# Side-chain replacements in a minibinder against a Rhodomicrobium response regulator receiver

The target was a response regulator receiver from Rhodomicrobium, possibly one domain of a larger protein. Its site comprised a hydrophobic helical surface, flanking acidic residues and a neighbouring proline-containing loop.

Target sequence: MRASLPTEPASERDDLKAENPIEGVRVFFVEDEVLVAMLMEDFLEELGCVVAASAHRVGAALQKIEQVKFDVAVLDINVAGETVTPVAEELERRSIPFIFASGYCGNVLDDRFAGRPLLIKPFGQADLAAALLKALAKPAE

Starting binder, 66 residues: QRRRRRKIRRALYLLQFEKGKKITKEEIEEVEEIENDEELLELFKKLFPDDPELAEEIFRRVVLGQ

Folding the sequences together gives this model.
């Protein structure tokens, strides 16, 4: 019923924001679970992003960071039983923006990373786009 | 068909999350090779045997668009 929601019509929640701001953005992601990695690639491809690389383990991720150029990273907090903290620290050293993904409550994030965008699984394509845009936004400086 | 594969993966993802079961790469590849909808639905139920009704519900909504 149109009159019951005058301030939130579909036209005000325009999906067009997902079409342009991140097209061509090179994304690196760290995810140990094959189904989630495949879904991540599907979402990124549909958003027009470039999957620059992915890794299934923290050590491999650190090697890929040295080898591949990318604009933003998506880090699963727990990667095959390892915390992703060393990867996040390396990305900070290189001033590369990143977001976290988490599969459950009770995950521990270092307070240093508390301001980074966080995706809660299960997430959709729009959630991923919004988090990537937030990570790519620059602080006022 | 790329669009069909994405729907299958999304359905598996939702079910994997709901049931706590991790689907193997081999199982994903098997599921994505099946073109018959009824055969695919039966495989979904076999992959999630603890709740075949949820498997069917998610399959119909996400893969078949029903």
């Amino acid at each position: 019923m149109r009159a019951s929601l005058p301030t939130e019509p579909a036209s005000e929640r325009d999906d067009l924001k997902a079409e342009n701001p991140i097209e061509g953005v090179r994304v690196f992601f760290v995810e140990d679970e094959v189904l989630v990695a495949m879904l991540m690639e599907d979402f990124l491809e549909e958003l027009g992003c470039v999957v620059a690389a992915s890794a299934h383990r923290v050590g491999a991720a650190l090697q890929k960071i040295e080898q591949v150029k990318f604009d933003v990273a998506v880090l699963d907090i727990n990667v095959a039983g390892e915390t992703v903290t060393p990867v996040a620290e390396e990305l900070e050293r290189r001033s590369i923006p990143f977001i976290f993904a988490s599969g459950y409550c009770g995950n521990v994030l270092d307070d240093r990373f508390a301001g980074r965008p966080l995706l809660i699984k299960p997430f959709g394509q729009a959630d991923l786009a919004a988090a990537l845009l937030k990570a790519l936004a620059k602080p006022a400086e | 068909q790329r669009r069909r594969r994405r729907k299958i993966r999304r359905a598996l993802y939702l079910l994997q999350f709901e049931k706590g079961k991790k689907i193997t790469k081999e199982e994903i590849e098997e599921v994505e090779e099946i073109e018959n909808d009824e055969e695919l639905l039966e495989l979904f139920k076999k992959l999630f045997p603890d709740d075949p009704e949820l498997a069917e519900e998610i399959f119909r909504r996400v893969v078949l668009g029903q």

Initially, the binder's first helix lay across target L35, V36, M38, L39 and P122, with salt bridges to target D42 and E46. The following loop and second helix covered target E33 through L35. All structures and binding outcomes described here were computed rather than measured. Each step modified the running best and was compared with it.

## Step 1: R10->E, L14->E, Q16->R

Computed binding went up with R10->E, L14->E and Q16->R, and all three were carried forward. Binder R16 turned a hydrogen bond to target E33 into a salt bridge while staying against target L35. Position 10 remained peripheral, and position 14 lost target P122. Binder Y13 and R6 gained hydrogen bonds to the target's F123 backbone and Q125, respectively. The new charge pair plausibly helped, although its effect was not isolated.

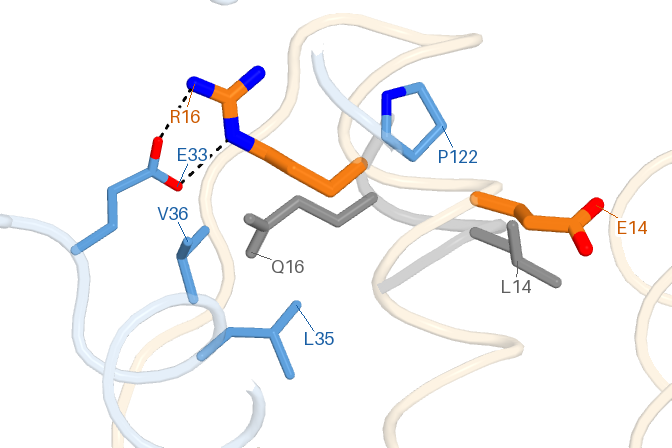
Q16->R and L14->E, with old side chains gray, new ones orange, and target E33, L35, V36 and P122 blue. Here and below, any dashes link polar atoms that lie close in one sampled model; only those that persist from model to model count as bonds in the text.

## Step 2: L12->E, F17->L, K22->P

The calculation strongly disfavored L12->E, F17->L and K22->P, which were discarded. Binder L12 had rested on target L35, F17 on target V36, G103, K121 and P122, and K22 on target E33. The variant could not be placed reliably, so a penalty for putting charge beside leucine or for constraining the loop remained conjecture.

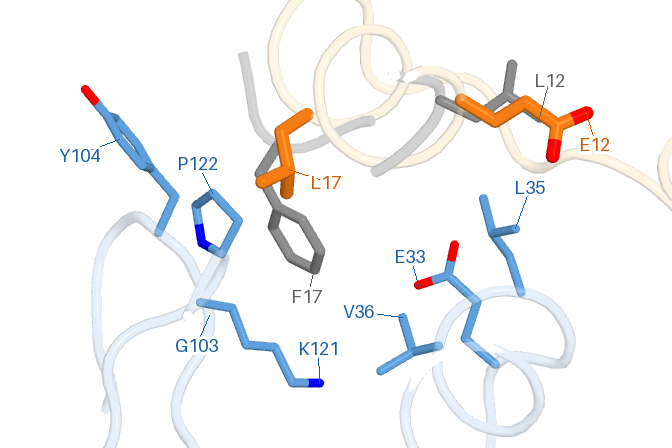
F17->L and L12->E with target L35, V36, G103, K121 and P122.

## Step 3: K22->S, K25->N

K22->S with K25->N underperformed badly in silico and was dropped. Binder S22 no longer held contact with target E33, whereas N25 still met target V34. Removing both lysines cost reach and positive charge near an acidic residue, a possible cause of the decline.

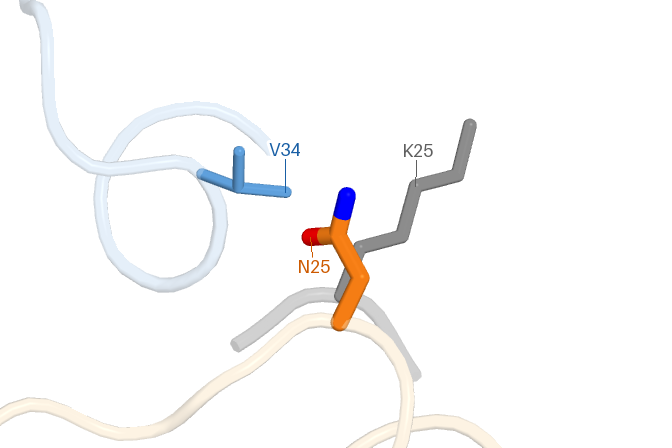
K25->N beside target V34.

## Step 4: F17->V, I23->L

F17->V and I23->L were predicted to be harmful together and were not kept. Of the target surface under the phenyl ring, the smaller valine reached only P122, and binder L23 merely grazed target L35. Binder Y13 also lost its hydrogen bond. Thinner hydrophobic coverage was a likely cost.

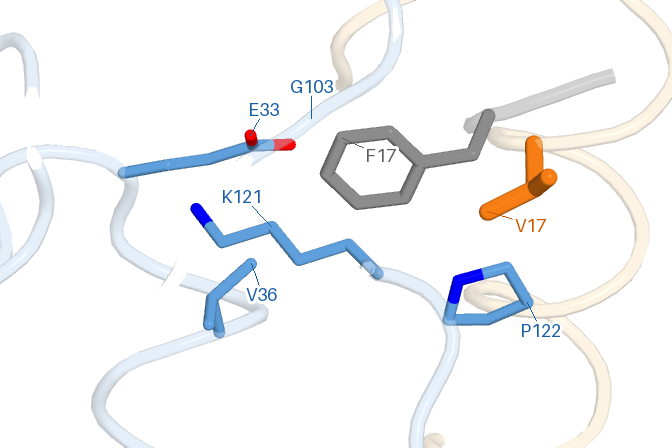
F17->V with target V36, G103, K121 and P122.

## Step 5: K22->E, I23->F

With K22->E and I23->F, computed binding went down sharply, leaving the running best unchanged. Binder E22 brought a carboxylate close to target E33, suggesting repulsion. Binder F23 preserved the contact with target L35, although F17 lost target V36.

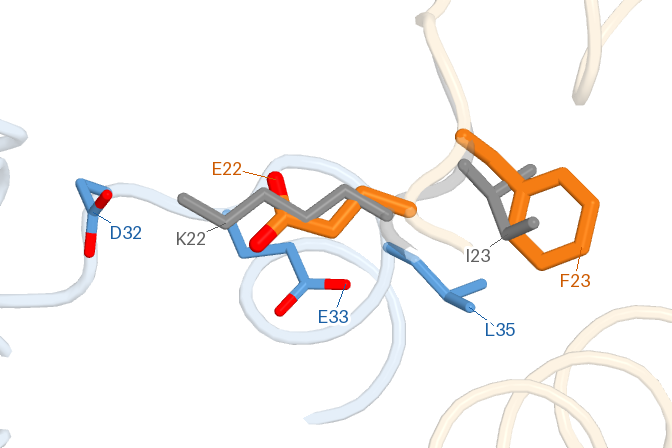
K22->E and I23->F near target D32, E33 and L35.

## Step 6: L12->M, K22->Y

The pair L12->M and K22->Y was disfavored by the calculation and set aside. The new side chains still touched target L35 and E33, respectively, and binder R2 gained a salt bridge to target E45. These contacts did not explain the decline, though the lysine's lost charge may have mattered.

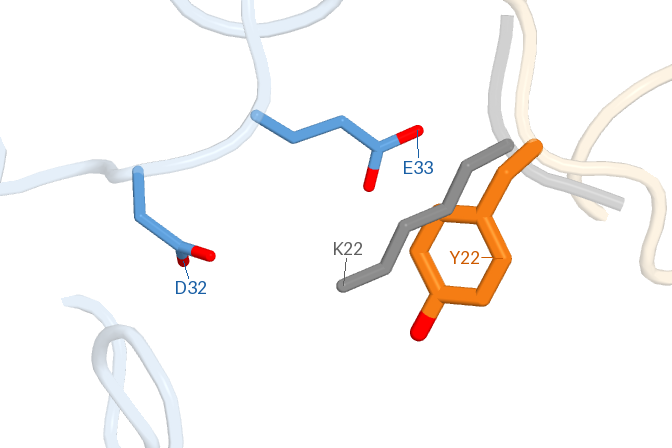
K22->Y beside target D32 and E33.

## Step 7: R9->I, F17->L, I28->F

R9->I, F17->L and I28->F were jointly predicted to be very harmful and were rejected. Isoleucine at binder position 9 retained target L35 and L39 but gave up M38 and the D42 salt bridge. Binder L17 reached only target P122, and F28 lost target V34. A new bridge from binder R6 to target D42 apparently could not compensate.

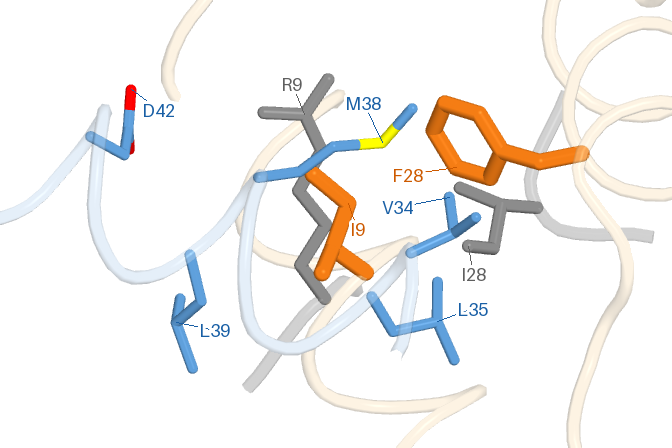
R9->I and I28->F with target V34, L35, M38, L39 and D42.

## Step 8: R6->I, R9->L, L12->V

Computed binding fell steeply after R6->I, R9->L and L12->V, so none was retained. Binder I6 lay against target D42, F43 and E46 but could not hydrogen-bond to Q125. Binder L9 made only glancing contacts and no salt bridge, while V12 kept target L35. Although binder R5 now paired with target D42, it seemed a poor substitute for a residue supplying both charge and hydrophobic contact.

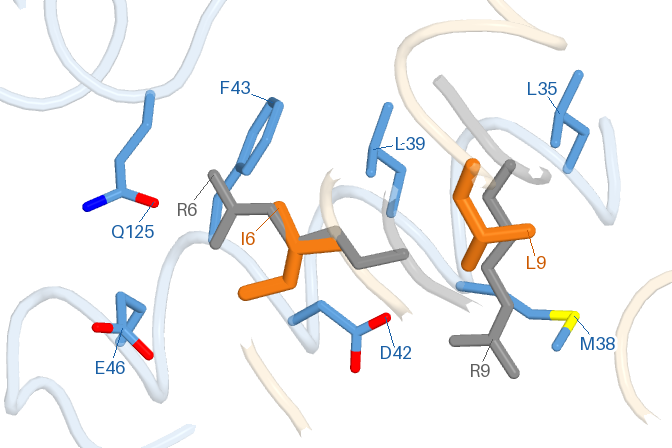
R6->I and R9->L with target L35, L39, D42, F43, E46 and Q125.

## Step 9: R16->H, F17->W, K22->E

The variant carrying R16->H, F17->W and K22->E greatly underperformed in silico and was abandoned. No dependable binding arrangement emerged. Mostly neutral histidine would be expected to weaken the pairing with target E33, glutamate to repel that residue, and tryptophan perhaps to crowd target P122.

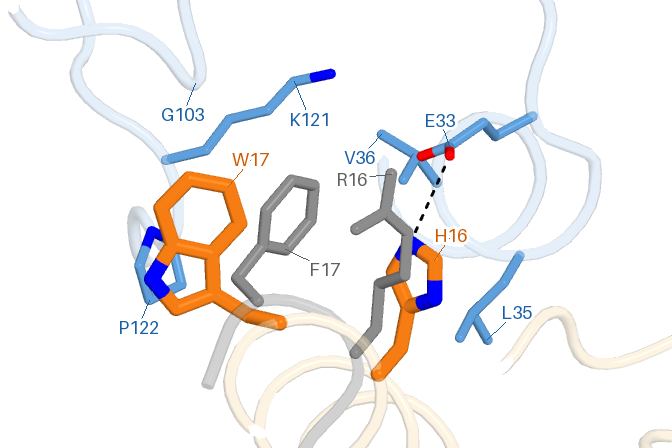
F17->W and R16->H with target E33, L35, K121 and P122.

## Step 10: R6->E, L12->E

R6->E plus L12->E was heavily disfavored by the calculation, and the running best stood. Binder R6 had contacted target F43 and Q125, and L12 target L35. The variant's placement was too uncertain to assign contacts, but added carboxylates probably suited neither the acidic rim nor the hydrophobic centre.

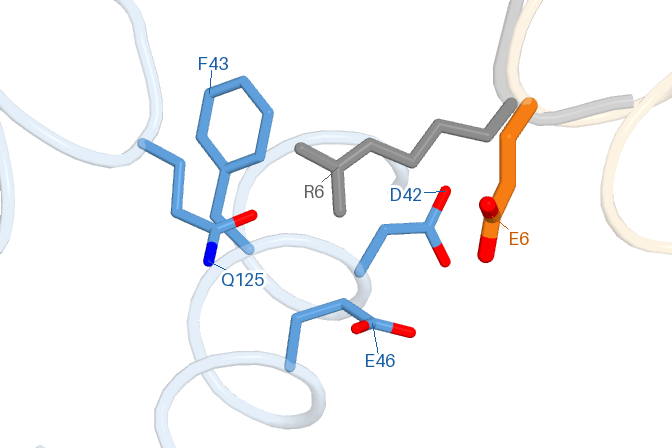
R6->E near target D42, F43, E46 and Q125.

## Step 11: E10->N, F17->L, K25->A

Together, E10->N, F17->L and K25->A lowered computed binding greatly and were not adopted. Binder position 10 stayed marginal, L17 again reached only target P122, and A25 scarcely met target V34. Binder K22 also lost target E33. The shorter side chains at 17 and 25 presumably left too much surface uncovered.

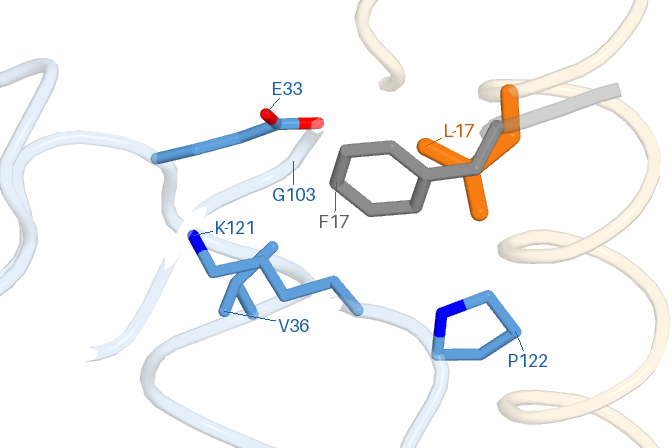
F17->L with target V36, G103, K121 and P122.

## Step 12: F17->M, K25->F

F17->M with K25->F was predicted to be severely harmful and went no further. Methionine kept target G103, K121 and P122 but not V36, while binder F25 added target M38 to V34. Binder K22 lost target E33, and Y13 its hydrogen bond. With coverage largely preserved, the loss of ring shape at 17 or charge at 25 may have counted.

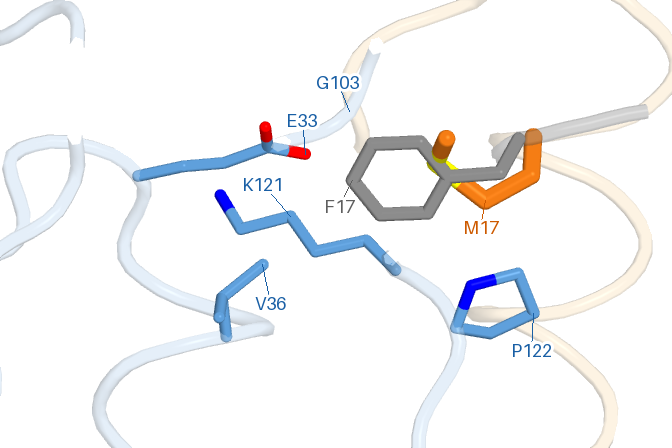
F17->M with target V36, G103, K121 and P122.

## Step 13: R9->K, Y13->F

R9->K with Y13->F outperformed the running best in silico and took its place. Binder K9 preserved the salt bridge to target D42 and the contacts with target L35, M38 and L39. Lacking a hydroxyl, binder F13 gave up the hydrogen bond to the target F123 backbone, but nestled against target K121 and F123 as well as V36, L39 and P122. Binder E10 and E14 also settled against target L39 and P122, respectively, while F17 lost target V36. A fully nonpolar ring may have suited this pocket better, though neither replacement was tested alone.

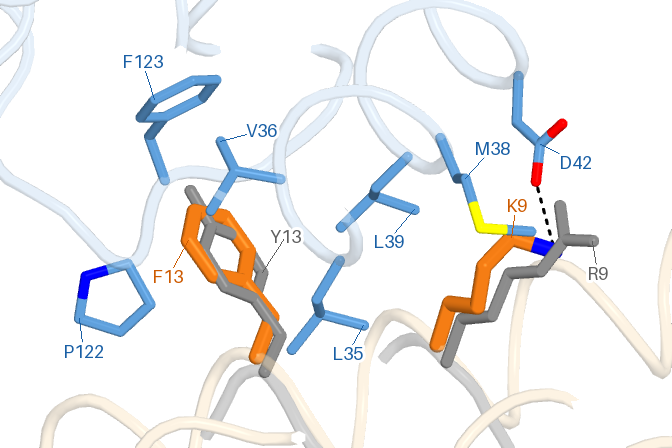
Y13->F and R9->K with target L35, V36, M38, L39, D42, P122 and F123.

## Step 14: K9->M, E10->L, R16->K

The calculation strongly disfavored K9->M, E10->L and R16->K, and they were dropped. Binder M9 lost target M38 and the D42 salt bridge, which passed to binder R6. Binder L10 kept target L39 and F43, while K16 still paired with target E33 but left L35. Positions 9 and 16 each appeared to do only part of their former job.

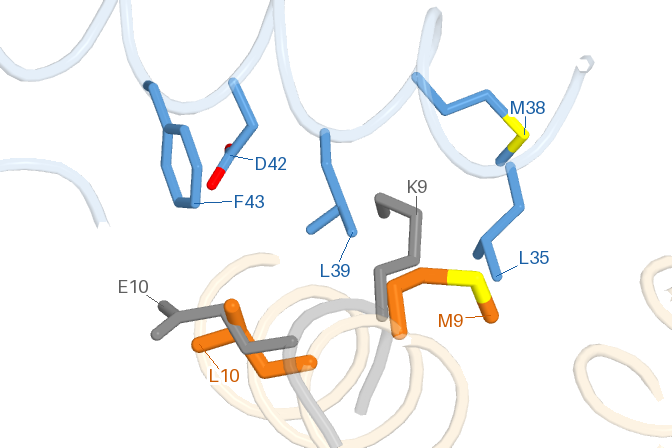
K9->M and E10->L with target L35, M38, L39, D42 and F43.

## Step 15: R16->Y, F17->Y

R16->Y and F17->Y sent computed binding far down and were discarded. Binder Y16 touched target E33 without a salt bridge and lost target L35, as did binder I23. Binder Y17 kept target K121 and P122 but not G103. Binder K22 now bridged to target E33, apparently too little to offset these losses and the approach of binder E32 to the like-charged target D42.

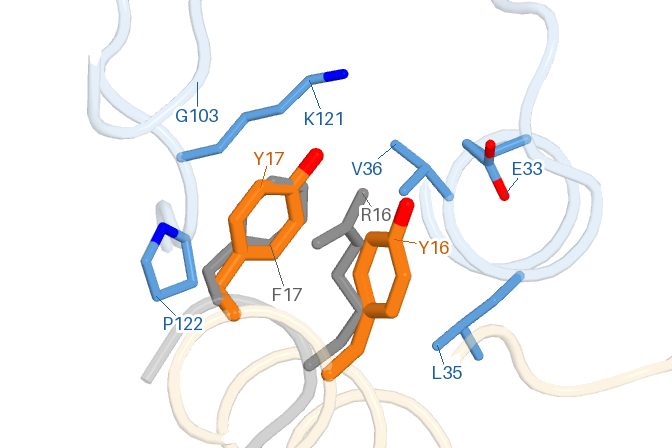
F17->Y and R16->Y with target E33, L35, G103, K121 and P122.

## Step 16: K9->M, L12->R

K9->M combined with L12->R underperformed by a wide margin in silico and was not kept. Binder M9 retained target L35, M38 and L39 but could not pair with D42, hinting that hydrophobic contact alone was insufficient. Binder R12 may also have contributed, since it put a charged side chain against target L35, which binder R16 ceased to touch.

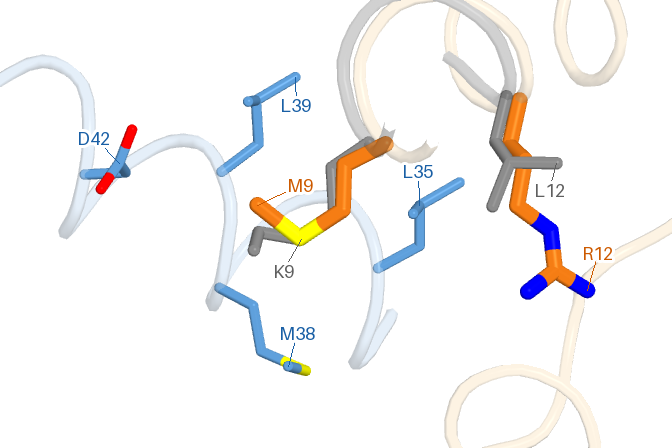
K9->M and L12->R with target L35, M38, L39 and D42.

## The resulting design

The overall best design came from step 13 and carried R9->K, R10->E, Y13->F, L14->E and Q16->R. It far outperformed the starting binder in silico, and its interface was predicted with confidence.

Final sequence: QRRRRRKIKEALFELRFEKGKKITKEEIEEVEEIENDEELLELFKKLFPDDPELAEEIFRRVVLGQ

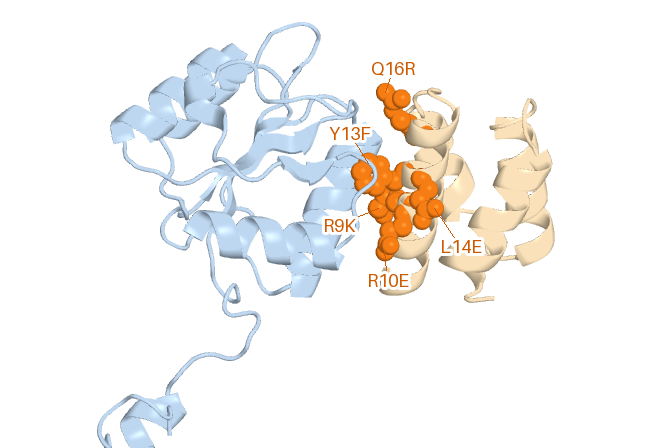
The final complex, with the target pale blue, the binder pale orange and side chains that differ from the start as orange spheres.

## What the predictions favored

Because replacements always came in groups, the preferences at single positions were inferred. The predictions favored a hydrophobic centre, with binder L12, I23 and I28 around target L35, and phenylalanines at 13 and 17 against the target's P122 loop. On either side they favored long, positive side chains that covered nonpolar surface while reaching an acid: binder K9 for target D42, and binder R16 for target E33. Binder R6, K22 and K25 lined the rim, while glutamate was tolerated at the more peripheral positions 10 and 14.

The changes to avoid, by the same predictions, were removing positive charge at binder positions 6, 9, 16, 22 or 25, placing a charge at 12, and exchanging F17 for an aliphatic or bulkier aromatic side chain. Salt bridges formed elsewhere did not rescue designs that had lost those at 9 or 16.